# Reshaping a nanobody against chloramphenicol acetyltransferase

The surface this nanobody covers on chloramphenicol acetyltransferase, from an Acidobacteriota bacterium, joins a helix to neighbouring strands and loops. It offers small side chains, two tryptophans and two positively charged arginines.

Target sequence: MLTLSLARSLPPAPMCGKMQVMAYQRINLDTWPRRPHFDLFDKMAHPWLDICCSVDATSAWAICRTPNGPSFSAASLFLAIGAVNSVEQLRMRIRDNEVIVHDKVHVGSTILRDDETFGFGFITASEDFQVFAAAYAVEFDRIRIQKAELVDRDNDDVIHFSVVPWLSFTGIGHPRDRNSLYSVPKIVIGKCHLQESRWKIPVALSAHHGLVDGLHAARFFDHLQQRLDQAATLLAS

Starting nanobody: QVQLQESGGGLVQAGGSLRLSCAASGSDFDLLFLTWYRQAPGKQREWVATMVDDSLKLYASSVEGRFTLSRDNAKNTVYLQMNSLKPEDTAVYYCNLETEDDDYWGQGTQVTVSS

The predicted pose of the binder on its target:
Amino acid sequence: MLTLSLARSLPPAPMCGKMQVMAYQRINLDTWPRRPHFDLFDKMAHPWLDICCSVDATSAWAICRTPNGPSFSAASLFLAIGAVNSVEQLRMRIRDNEVIVHDKVHVGSTILRDDETFGFGFITASEDFQVFAAAYAVEFDRIRIQKAELVDRDNDDVIHFSVVPWLSFTGIGHPRDRNSLYSVPKIVIGKCHLQESRWKIPVALSAHHGLVDGLHAARFFDHLQQRLDQAATLLAS
Amino acid sequence: QVQLQESGGGLVQAGGSLRLSCAASGSDFDLLFLTWYRQAPGKQREWVATMVDDSLKLYASSVEGRFTLSRDNAKNTVYLQMNSLKPEDTAVYYCNLETEDDDYWGQGTQVTVSS
């Protein structure tokens, strides 16, 4: 078991028998068509599928640059987590001897501080952008302004996001340990840049290849592009 | 390097109309995100409208429904059609083109709406 030595999650308080702390379903491995693929990739030293695509963020970028427009970081995370939640395989997690599928996953994101350190924020996913943006603003203030201490998070109903606004990268790799968060996908959002009269951003997805194939990654990028194209509607809600 | 030139300003009665033009010239530019701002005396410069592309045009709430963006790519020109003008629309109107590295502004054109 690998945990951060300076941080500790408190267990949930005991609850009555109606409490479900995490809403998820177990995959029946005996009937799962991908069981042989899962077994193959889970044995590998580096079982990650890493894909970087350039997506057209022109509409979202323009909206965020208007006066009183939303934060581009908040908008990007909202649009991306919605695309994640629309792809079942990105909600799957490996837990010990089983695979589960969460009903919904949330945002775990780095937030940069003035001293060039970062904290780790948690923002509950929502289909309502105003609700999401308000929660993002609270986490941003807590981490950047109040400089809340780094808390070790061991819940796996998240995507680990990083925002790297200095690089229009073409690919990115991650160090990973085999711990309880082993199968949490990572998404990196890079620097918005002008290309062929469109504002593009690189988006990198890293996921466990036993859970996620190229088709599932392609669905994520397609759904993300659709949500980016609908920014005028989605960011108004 | 880009040069922007506004035209079409003038004096008009309340309820009237004007069409402003922003003509762009120079090399290696694109009309994407051509933005209109305005500045009344003693006030901060105010965003008016942004031409994102033919399918997405953004307007300040104070002008939505009255102002319309269009463009003529052959002339490298963006137009701001201003209808139902009000005295509070009186300002110098500027066009702006933002790239990753640079921020280009025109000289401005005066619009005066008499009551």

All structures and effects on binding here come from a computer model's assessment of the interface, not from measurement. Residues are numbered sequentially along each chain, without an antibody numbering scheme. Every swap is in the nanobody, and each mutant is compared with the parent sequence, the best design so far.

## Pro32, Ile33 and Arg56

What happens with proline in place of Leu32, isoleucine in place of Phe33 and arginine in place of Leu56? Leu32 rests against the target's Thr58, Ser197 and Arg198, Phe33 against its Thr58, Trp61, Ala62 and Trp199, and Leu56 against its Ser59.

The predicted loss is large, and the model cannot place the mutant reliably. Proline may distort CDR1, but any of the swaps could be responsible.

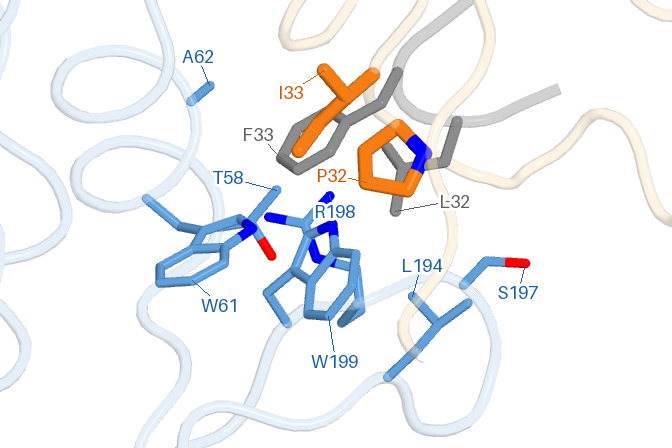
Ile33 and Pro32 near the target's Trp61, Ser197 and Trp199, with old side chains gray, new ones orange and target residues blue. In every panel, a dashed line is a polar contact in that particular model; the description keeps to bonds found in a majority of the models.

## Ser29 and Ala33

How does CDR1 fare with serine in place of Phe29, which has no lasting target contact, and alanine in place of Phe33, which meets both target tryptophans?

This pair is expected to reduce affinity. Ala33 keeps only the target's Trp61, Ser29 makes no steady contact, and the binder's Leu32 leaves the target's Thr58. Lost packing may matter in this setting, though the swaps are not separated.

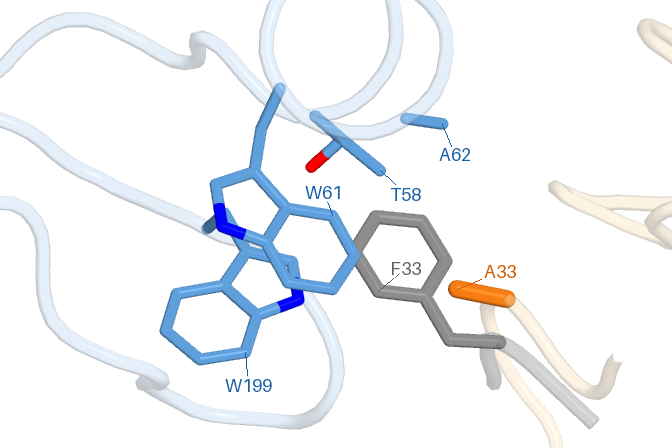
Alanine in place of Phe33, beside the target's Trp61, Ala62 and Trp199.

## Gly32 and Glu53

What about glycine in place of Leu32 and glutamate in place of Asp53? Both old residues meet the target's Arg198, the leucine by packing and the aspartate, from CDR2, through a salt bridge.

The combination is predicted to be strongly deleterious, and no dependable pose emerges. Glycine may loosen the loop, or the longer acid may misplace its charge.

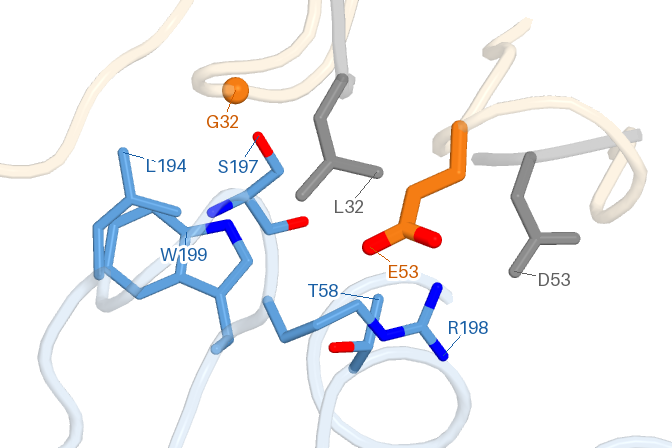
Gly32 and Glu53 laid onto the parent's pose, near the target's Ser197 and Arg198.

## Ala32 and Tyr33

Consider alanine in place of Leu32 and tyrosine in place of Phe33, neighbours that share the target's Thr58. Which way does the prediction move?

It moves to a loss. Ala32 only grazes the target's Ser197, while Tyr33 keeps the two tryptophans but not Thr58 or Ala62. Thinner packing on the helix is a possible cause.

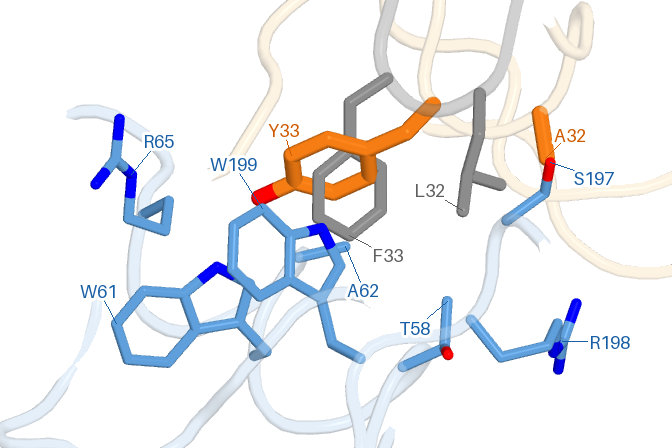
Tyr33 and Ala32 with the target's Thr58, Trp61, Ser197 and Trp199.

## Tyr32, Trp52 and Leu100

What follows from tyrosine in place of Leu32, tryptophan in place of Val52 and leucine in place of Glu100? Leu32 lies by the target's Ser197 and Val52 on its Ala62. Glu100, in CDR3, packs against the target's His193, Leu194 and Trp199 and hydrogen-bonds to the Leu194 backbone.

A large predicted loss follows, with the binding mode uncertain. The rings may crowd the interface, and leucine's side chain cannot form hydrogen bonds.

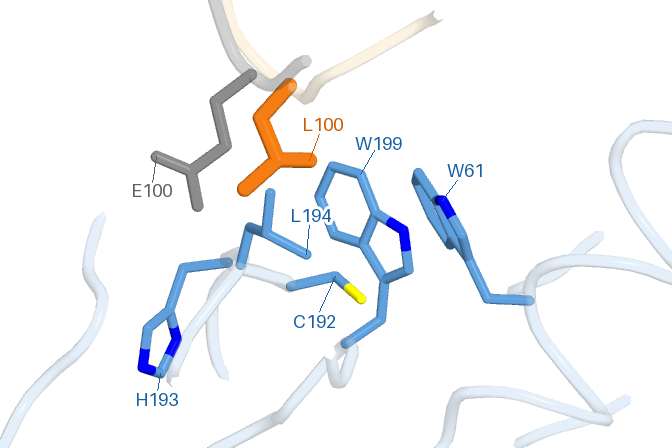
Leucine in place of Glu100, laid onto the parent's pose near the target's His193, Leu194 and Trp199.

## Tyr33

What does tyrosine in place of Phe33 do alone, adding one hydroxyl to a ring that touches the target's Thr58, Trp61, Ala62 and Trp199?

It is predicted to be deleterious. Only Trp199 remains in contact, and the binder's Leu32 loses the target's Thr58. The site may lack room or a polar partner for the hydroxyl.

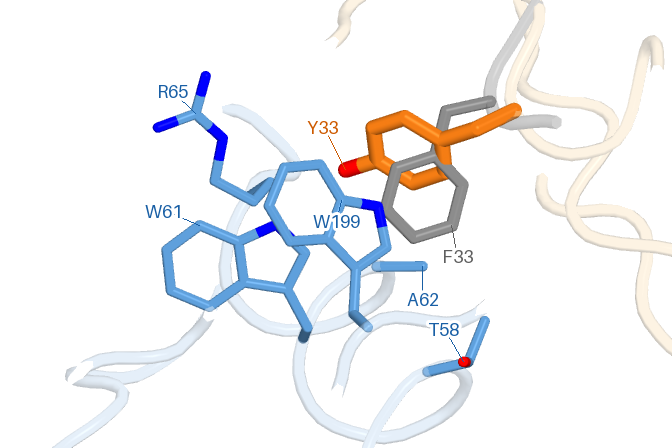
Tyrosine in place of Phe33, near the target's Trp61, Arg65 and Trp199.

## Ser29, Gln57 and Gly99

What comes of serine in place of Phe29, glutamine in place of Lys57 and glycine in place of Thr99? The first two old residues have no steady target contact, and Thr99 just brushes the target's Trp199.

The result is a predicted gain, and this mutant becomes the parent sequence. Ser29 and Gln57 form no lasting contacts, while Gly99 skims the target's Leu194 and Trp199. The binder's Glu98 now packs against Trp199, though its Leu32 loses the target's Thr58. Glycine may let CDR3 settle closer, but no single swap can take the credit.

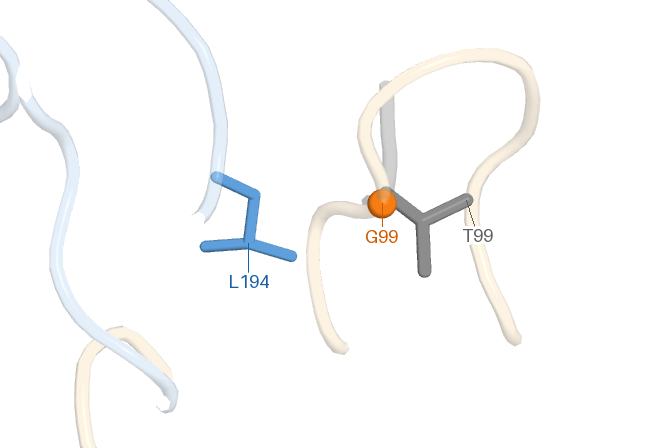
Glycine in place of Thr99, beside the target's Leu194.

## Pro98

Glu98 now forms a salt bridge with the target's Arg65, hydrogen-bonds to Trp61 and leans on Trp199. What is the effect of proline in place of Glu98?

The swap is expected to reduce affinity sharply, and the model settles on no trustworthy complex. Proline removes the charge and restricts the backbone, and either could explain this.

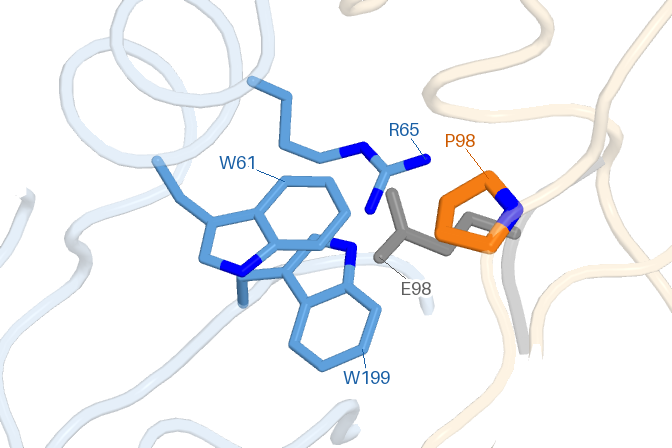
Proline in place of Glu98, with the target's Trp61, Arg65 and Trp199.

## Tyr32 and Tyr53

How about tyrosine in place of both Leu32, now only lightly touching the target's Ser197 and Arg198, and Asp53, the salt-bridge partner of Arg198?

Predicted affinity falls steeply, with no convincing placement. Tyrosine cannot replace the negative charge, and two rings may be too bulky here.

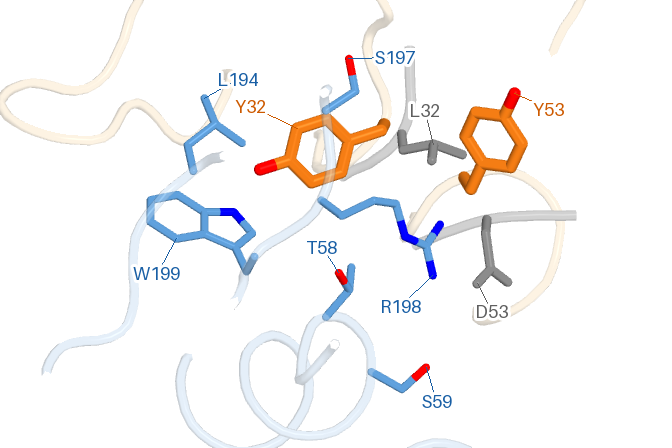
Tyr32 and Tyr53 near the target's Ser197 and Arg198.

## Pro100

In this parent sequence, Glu100 packs against the target's His193 and bonds to the Leu194 backbone. What does proline in place of Glu100 bring?

It brings a predicted loss. Pro100 hardly reaches Leu194, and the binder's Asp30 stops packing on the target's Ser197. The missing hydrogen bond probably helps hold CDR3 against the strand.

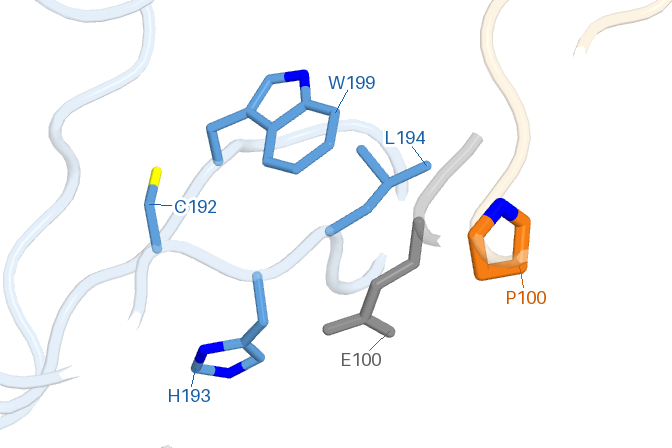
Proline in place of Glu100, beside the target's His193 and Leu194.

## Tyr52

Val52 sits against Ala62 on the target's helix. How does tyrosine in place of Val52 compare?

It is predicted to be highly deleterious, leaving the nanobody's position in doubt. As with the earlier tryptophan, a large ring may not fit so close to the helix.

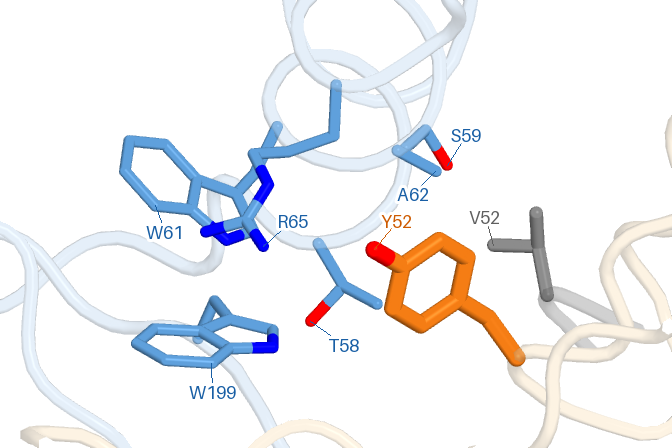
Tyrosine in place of Val52, near the target's Thr58, Ser59 and Ala62.

## Thr32 and Glu102

What about threonine in place of Leu32, which brushes the target's Ser197 and Arg198, with glutamate in place of Asp102, which has no steady contact?

The pair is expected to enhance affinity, and both swaps join the parent sequence. Thr32 packs against Ser197, Glu102 finds no lasting partner, and the binder's Phe33 gains the target's Arg65. A compact polar residue may suit this loop, although its contribution is not isolated.

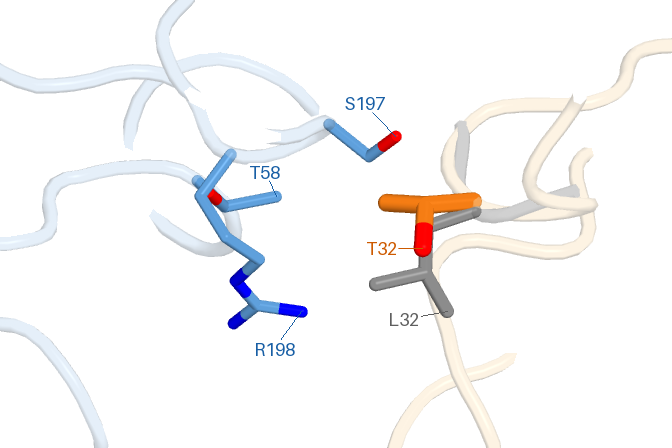
Threonine in place of Leu32, with the target's Thr58, Ser197 and Arg198.

## Asp33 and Tyr56

Phe33 now touches the target's Trp61, Ala62, Arg65 and Trp199, and Leu56 its Ser59. What happens with aspartate in place of Phe33 and tyrosine in place of Leu56?

The model predicts a large loss and offers no reliable arrangement. Burying a charge beside tryptophans may be costly, or Tyr56 may crowd the helix.

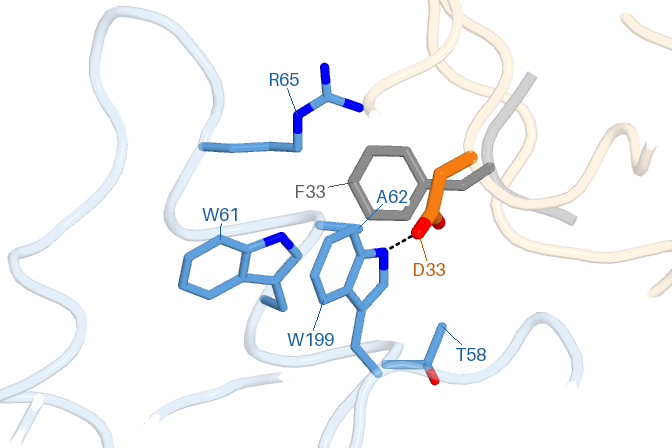
Aspartate in place of Phe33, near the target's Trp61, Arg65 and Trp199.

## Ala33

What does alanine in place of Phe33 do in the present parent sequence, where the ring has those same four target partners?

This time it is predicted to be beneficial, and it is kept. Ala33 only grazes the target's Trp61. The binder's Leu56 gains the target's Ala232, and Glu98 trades its hydrogen bond to Trp61 for packing, while Thr32 loses its packing on Ser197.

The earlier mutant with Ser29 and Ala33 was a predicted loss, so the effect seems to depend on the swaps at positions 32, 57, 99 or 102. The contacts do not reveal which.

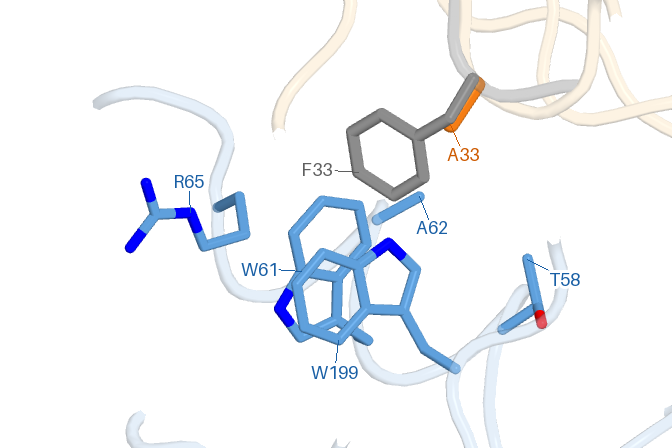
Alanine in place of Phe33, with the target's Trp61, Ala62, Arg65 and Trp199.

## What the target asks of a binder

The best design carries Ser29, Thr32, Ala33, Gln57, Gly99 and Glu102. Its interface is confidently modelled, with a large predicted gain over the start.

Final nanobody: QVQLQESGGGLVQAGGSLRLSCAASGSDSDLTALTWYRQAPGKQREWVATMVDDSLQLYASSVEGRFTLSRDNAKNTVYLQMNSLKPEDTAVYYCNLEGEDEDYWGQGTQVTVSS

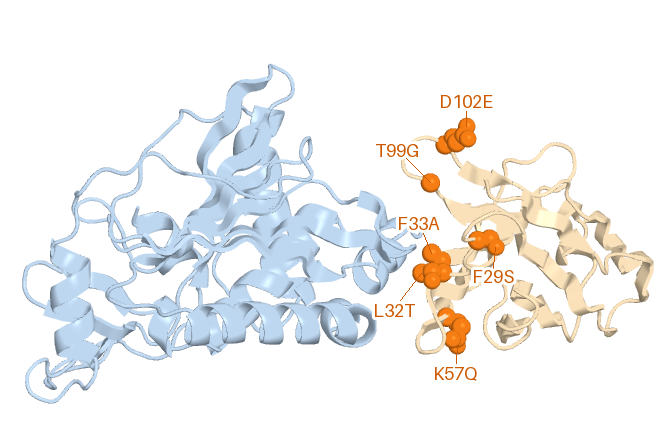
The final complex, target pale blue and binder pale orange, with side chains that differ from the start as orange spheres.

The predictions favor three acidic anchors: Asp53 paired with the target's Arg198, Glu98 paired with its Arg65 and packed against both tryptophans, and Glu100 bonded to its Leu194 backbone. The case for Asp53 is less direct, since it is never swapped alone.

Along the helix they favor aliphatic side chains: Val52 on the target's Thr58 and Ala62, Leu56 on its Ser59 and Ala232, and Leu58 on its Ala62 and Ile63. The binder's Trp47 covers the target's Thr66 and Pro67, and Asp30 meets its Ser197, though Asp30, Trp47 and Leu58 go untested.

Small residues at binder positions 32, 33 and 99 do well together, with alanine at 33 favored only in the later background. The predictions argue against proline at 98 or 100, tyrosine at 33 and a bulky ring at 52.